The starting design was a 116-residue nanobody against bacterial elongation factor Tu. It sat across several target strands and their neighbouring loops, with CDR2 supplying much of the interface and CDR1, CDR3 and the framework adding the rest. All structures and binding outcomes here were predicted, not measured.

Target sequence: MSSDIININAKLTLYTKENGGRETGIGTGYRPNHVMEYLPNSTDFPTTYIGQIDFEKDRIYPGETENVKIMFLRHQNIEELLKKGRIWWIHEGTRKIGEAEVLEILSE

Starting nanobody: EVQLVESGGGLVQPGRSLTLSCAASGFIMRLYVMGWYRQAPGKQRELVAAILDDNKAYADSVKGRFTISRDNAKNSIYLQMNSLRPEDTALYYCAAFRLSTRDQYWGQGTQVTVSS

Predicted structure:
């Protein structure tokens, strides 16, 4: 029975404020803009993907790296991109505030 | 009680446009991924478009032609379908998903038929 959600474990790194990141930490249930690639020769905002980041800590602060669970909506053309070791970028609008790496694709 | 009610389907000629509407009630819409799915005879149901916060996703077959939008004041989502093709003929469903809980709600569907 297939699901409309893809679960992964990922390594999330939030950049420091000095490196363009947030001023404050994030709480579980965080729903940023997920950016898998940038448009070549363009400053237009790239395609974003629908996914929620969950974790057990109270907050993750700028400059920290933590293992998290991410739930992506299936069928948004992301399945082939989610492979162990794939790195992608975390945005809030046009601001790049962090990055993530696929650690494991979880079974349903 | 959760309800999703689609409207706006119909018979249209290729190259024309339609707007589908989905009125939602019984839940806090902004907490859910809201989406449009479609199913043609003999095919599996497929994602057409989805929206969560400011993230929008589209099937490759509809990118550049279809636009999903949300109006929180009316608890509704919309699908603007431009440059319709016979291949877009399907029963279109409104759906809501809570990613963390996998809760799913589905409407009854509205038929779109694109034919000469």

Numbering runs sequentially along each chain, without an antibody scheme. Binder Val33 and Leu52 rested on target Ile50, binder Asp53 paired with target Arg31, and CDR3 lay against target Asp4 and Ile5. Each variant was made from, and compared with, the parent sequence, meaning the best binder up to that point.

With Leu52 to Gln, Ala59 to Val and Ser100 to Val together, predicted affinity fell sharply. The complex could not be modelled reliably, leaving no new contacts to inspect. In CDR2, Leu52 had packed against target Arg31 and Ile50, while the other two residues only grazed the target. A polar glutamine may suit that spot poorly, but the mutations were not separated.

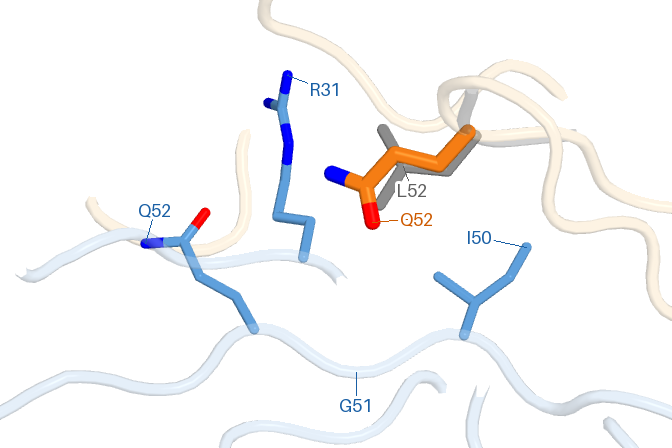
Leu52 to Gln near target Arg31 and Ile50, with the old side chain gray, the new one orange and target residues blue. Dashes in these pictures mark polar contacts in a single prediction; some don't hold up in repeat predictions, and the text doesn't count them.

The computed outcome of Asn55 to Ser, in CDR2, was a large loss of binding. Asparagine had hydrogen-bonded to the target's Pro32 backbone, Asn33 and Thr48, and leaned on Tyr49. Serine kept only the Asn33 bond, probably being too short to span the site, and new packing elsewhere did not compensate.

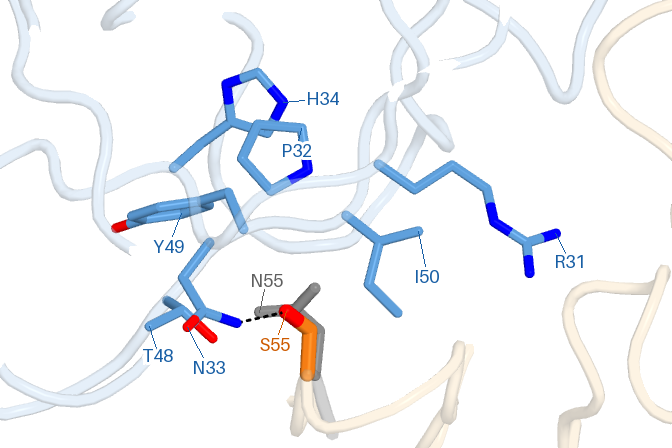
Asn55 to Ser among target Pro32, Asn33, Thr48 and Tyr49.

On the prediction, Arg102 to Gly in CDR3 made binding stronger, and it was carried forward. Arginine had packed against target Ile5 and formed a salt bridge with target Glu108, whereas glycine hardly reached Ile5. Those lost contacts do not explain the gain, though glycine may have let the loop settle more comfortably.

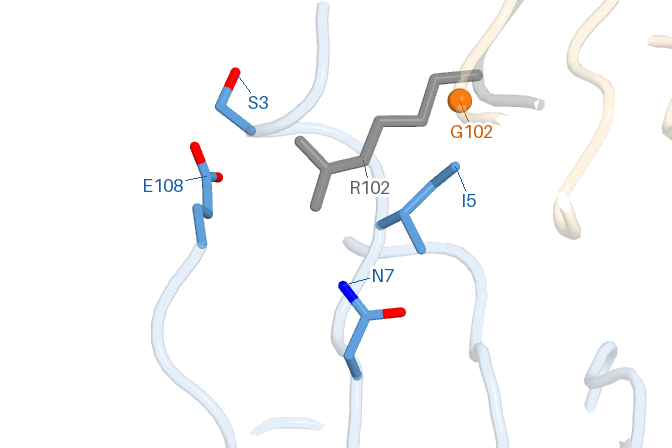
Arg102 to Gly near target Ile5 and Glu108.

With Asp53 to Glu in CDR2, the modelled complex seemed more loosely bound. Glutamate kept the salt bridge to target Arg31 and added packing against it. However, binder Arg30 lost its backbone hydrogen bond to that arginine, and their positive charges came close. The extra methylene may have disturbed the local geometry.

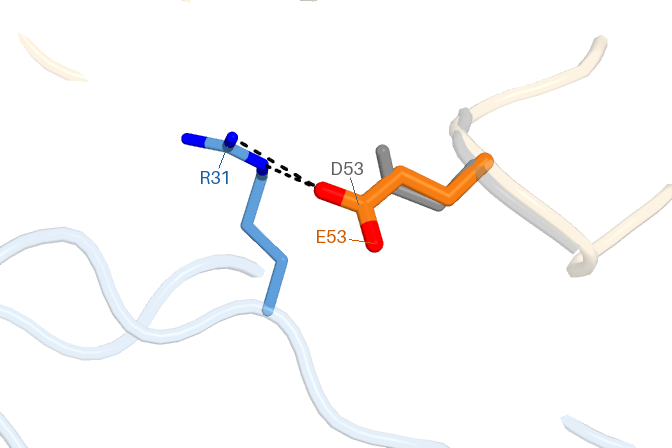
Asp53 to Glu beside target Arg31.

When the binder carried Met29 to Phe in CDR1, its predicted affinity rose, and the mutation joined Gly102 in the parent sequence. Neither side chain made steady contact with the target, and the only new interaction was a like-charge approach between binder Arg30 and target Arg31. The contacts therefore offer no explanation; better support for CDR1 is one possibility.

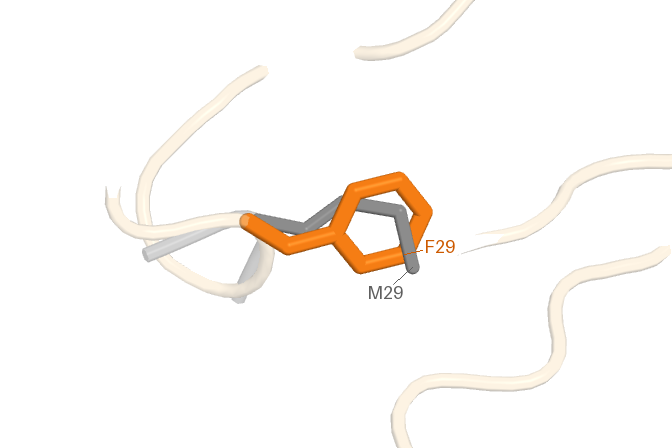
Met29 to Phe, with no target residue near enough to draw.

The predicted result of Val33 to Phe, Ala50 to Pro and Ser100 to Ile was a large loss of binding, with no dependable bound arrangement. Val33 in CDR1 had rested on target Ile50 and Leu73, which Ala50 in CDR2 lightly brushed. Phenylalanine could have crowded this hydrophobic patch, or proline could have distorted the backbone, but neither was tested alone.

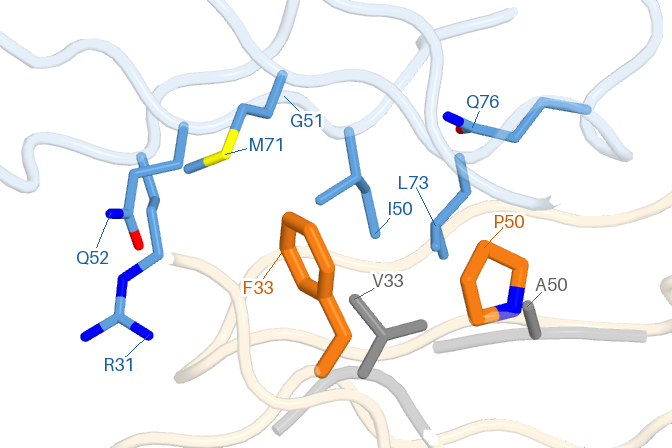
Val33 to Phe and Ala50 to Pro near target Ile50 and Leu73.

In the model, Leu52 to Trp made binding much weaker. Tryptophan still lay against target Arg31 and Ile50, and even hydrogen-bonded to the Arg31 backbone. Yet binder Arg30 lost its backbone bond to that residue, and binder Val33 lost contact with target Leu73. The bulky ring seems to have shifted its neighbours, at a cost the new bonds did not repay.

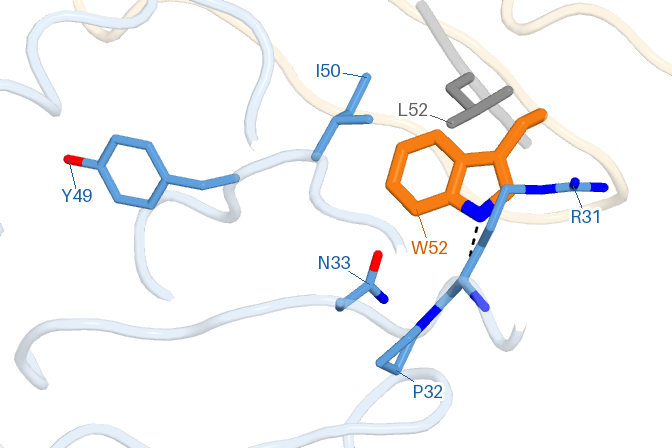
Leu52 to Trp beside target Arg31 and Ile50.

With Ser100 to Arg in CDR3, the predicted complex seemed about as tightly bound, so serine stayed. It had only skimmed target Gln52, Asp54 and Met71, while arginine formed a salt bridge with that aspartate. Such a pair may gain little over leaving both charges in water.

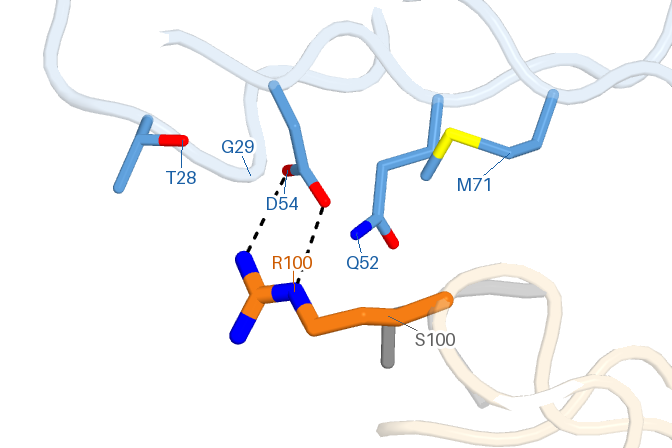
Ser100 to Arg near target Gln52, Asp54 and Met71.

When the binder carried Ala57 to Tyr in CDR2, its computed affinity fell. Tyrosine kept the packing against target Gln76 and added a hydrogen bond to the target's His75 backbone, but framework Asp60 lost its bond to target Asn77. The larger side chain may have changed how this target loop was seated.

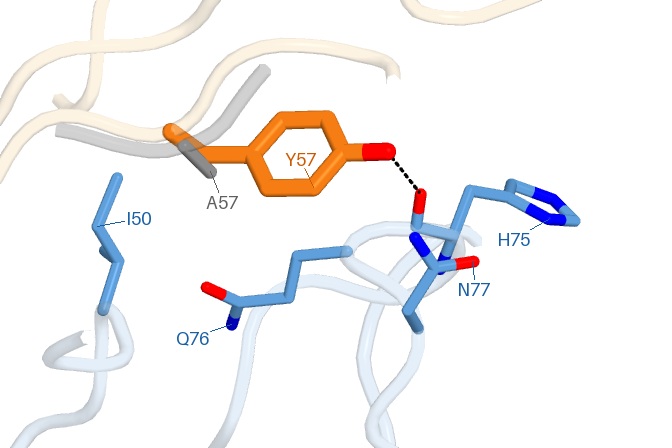
Ala57 to Tyr beside target His75, Gln76 and Asn77.

The outcome of Ser100 to Asp was no real change in predicted binding, and it was not kept. Serine's glancing contacts gave way to a negative charge near target Asp54. Since neither attraction nor repulsion mattered much here, the position probably contributed little.

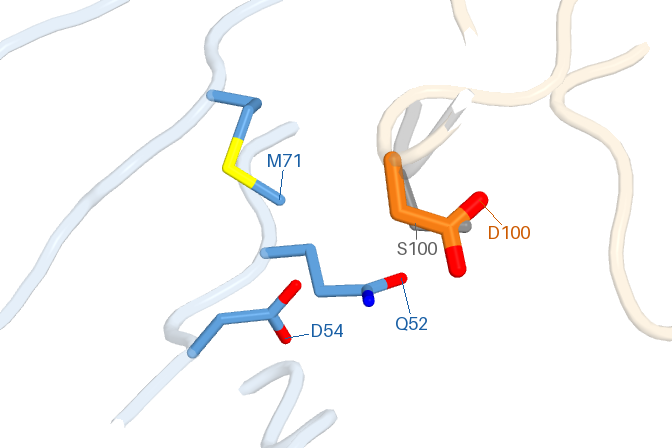
Ser100 to Asp near target Gln52, Asp54 and Met71.

By prediction, Leu52 to Ile made binding far weaker. Isoleucine still touched target Arg31 and Ile50, but as with tryptophan, binder Arg30 lost its backbone bond and binder Val33 parted from target Leu73. Isoleucine matches leucine in size and branches closer to the backbone, which suggests that shape mattered here beyond hydrophobicity.

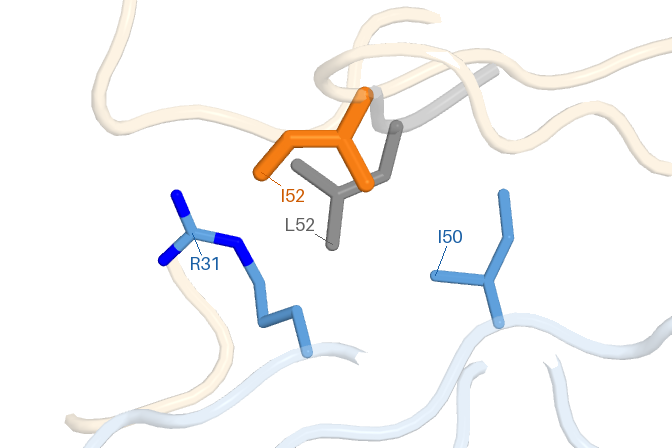
Leu52 to Ile beside target Arg31 and Ile50.

With Arg30 to Gln in CDR1, the modelled complex seemed about as tight as before, and the parent sequence stood. The backbone hydrogen bond to target Arg31 survived and the like-charge pairing disappeared, so that repulsion was apparently a minor burden.

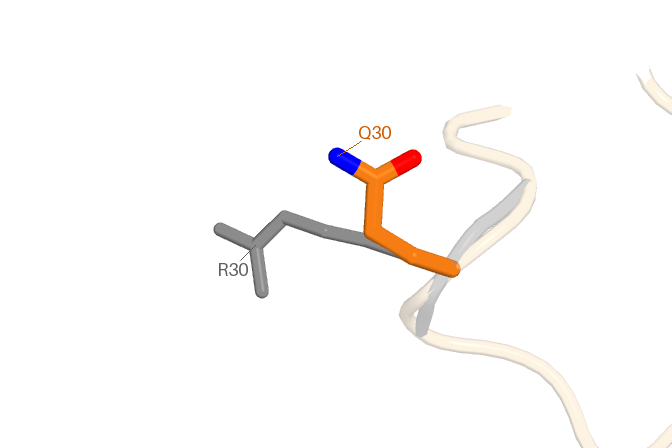
Arg30 to Gln, with no target residue drawn.

The predicted outcome of Asn55 to Thr was a large loss of binding. Threonine packed against target Thr48, Tyr49 and Ile50 but made none of asparagine's hydrogen bonds, and binder Asp54 also lost its bond to target Asn33. Together with the serine variant, this points to a need for the amide's reach and its paired donor and acceptor.

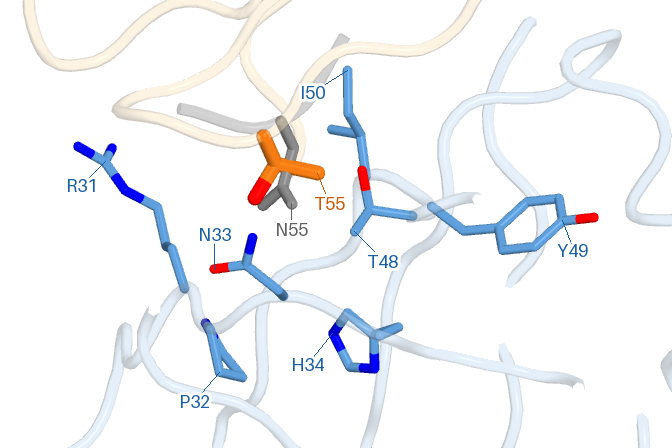
Asn55 to Thr among target Asn33, Thr48, Tyr49 and Ile50.

Together, Arg30 to Asp, Phe97 to Leu and Gln104 to Arg made predicted binding stronger, and all three entered the parent sequence. Asp30 kept the backbone bond to target Arg31 without the charge repulsion. In CDR3, Leu97 stayed against target Asp4 and traded target Leu73 for Ile5, while Arg104 formed a salt bridge with Asp4, which glutamine had scarcely reached. Better charge matching is plausible, but no single mutation can take the credit.

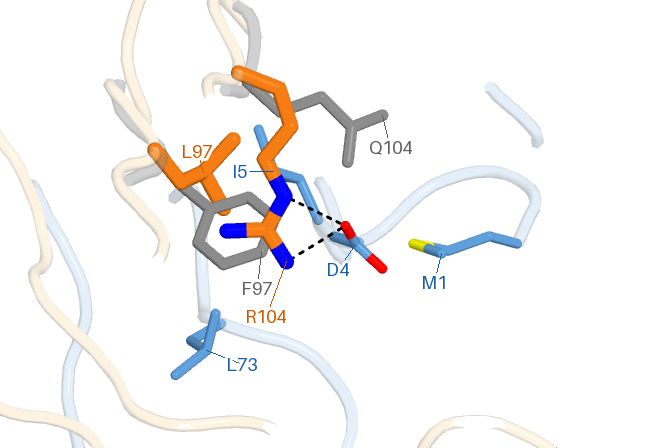
Phe97 to Leu and Gln104 to Arg near target Asp4, Ile5 and Leu73.

With Ala50 to Val, Asp53 to Gln and Ser100 to Tyr, the computed complex seemed far more loosely bound and had no trustworthy orientation. Neutral glutamine could not replace Asp53's salt bridge to target Arg31. Added bulk at the other two positions, previously in only faint contact, may also have contributed.

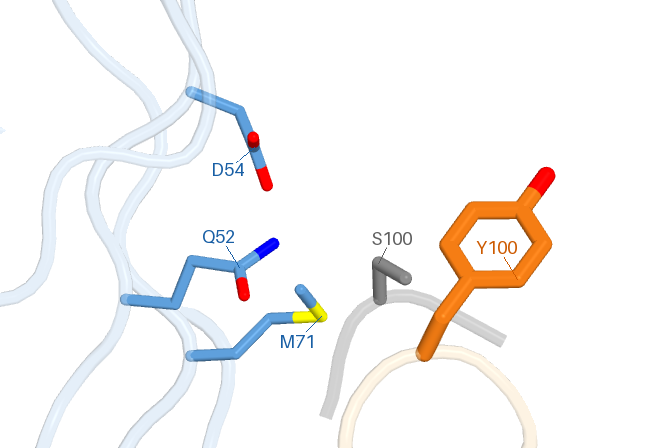
Ser100 to Tyr near target Gln52, Asp54 and Met71.

When the binder carried Asn55 to Thr, Ala57 to Asn and Leu99 to Gly, its predicted affinity fell steeply, and its placement became uncertain. Thr55 had already been damaging alone. Glycine also removed a CDR3 side chain that had covered target Ile5, Gly51, Gln52 and Met71, and Asn57 put a polar group where alanine had met target Gln76. Their separate effects remain unknown.

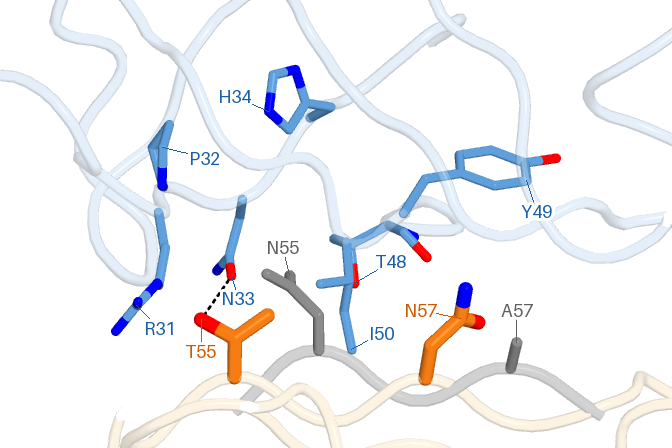
Asn55 to Thr and Ala57 to Asn, shown with target Pro32, Asn33, Thr48 and Tyr49.

The best design overall combined Met29 to Phe, Arg30 to Asp, Phe97 to Leu, Arg102 to Gly and Gln104 to Arg. It had a confidently modelled interface and was predicted to bind far better than the start.

Final nanobody: EVQLVESGGGLVQPGRSLTLSCAASGFIFDLYVMGWYRQAPGKQRELVAAILDDNKAYADSVKGRFTISRDNAKNSIYLQMNSLRPEDTALYYCAALRLSTGDRYWGQGTQVTVSS

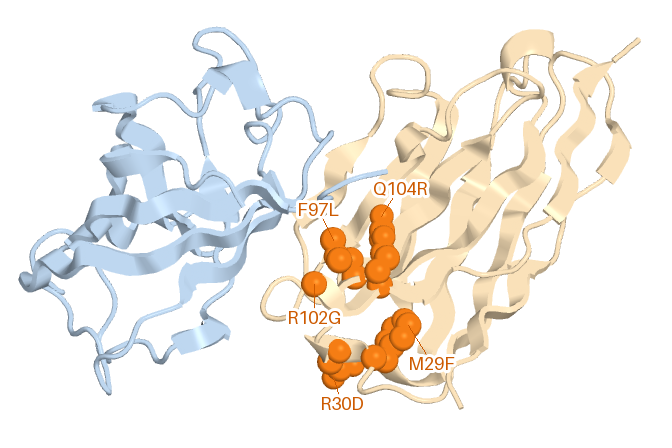
The final complex, with the target pale blue, the binder pale orange and side chains that differ from the start as orange spheres.

For this target, the predictions favor a closely fitted CDR2: Leu52 against target Arg31 and Ile50, the short acidic Asp53 paired with Arg31, and the Asn55 amide bonded to target Pro32, Asn33 and Thr48. Nearby, the best binder kept small side chains at 33, 50 and 57. The predictions also favor Phe29 and Gly102, plus Asp30, Leu97 and Arg104 as a set, giving a CDR3 with Leu97 and Leu99 on target Ile5 and a positive charge at target Asp4. Binder position 100 tolerated either charge. They argue against reshaping Leu52, lengthening Asp53, swapping Asn55 for a small hydroxyl residue or putting a bulky ring at 57, even when the replacement adds a contact of its own.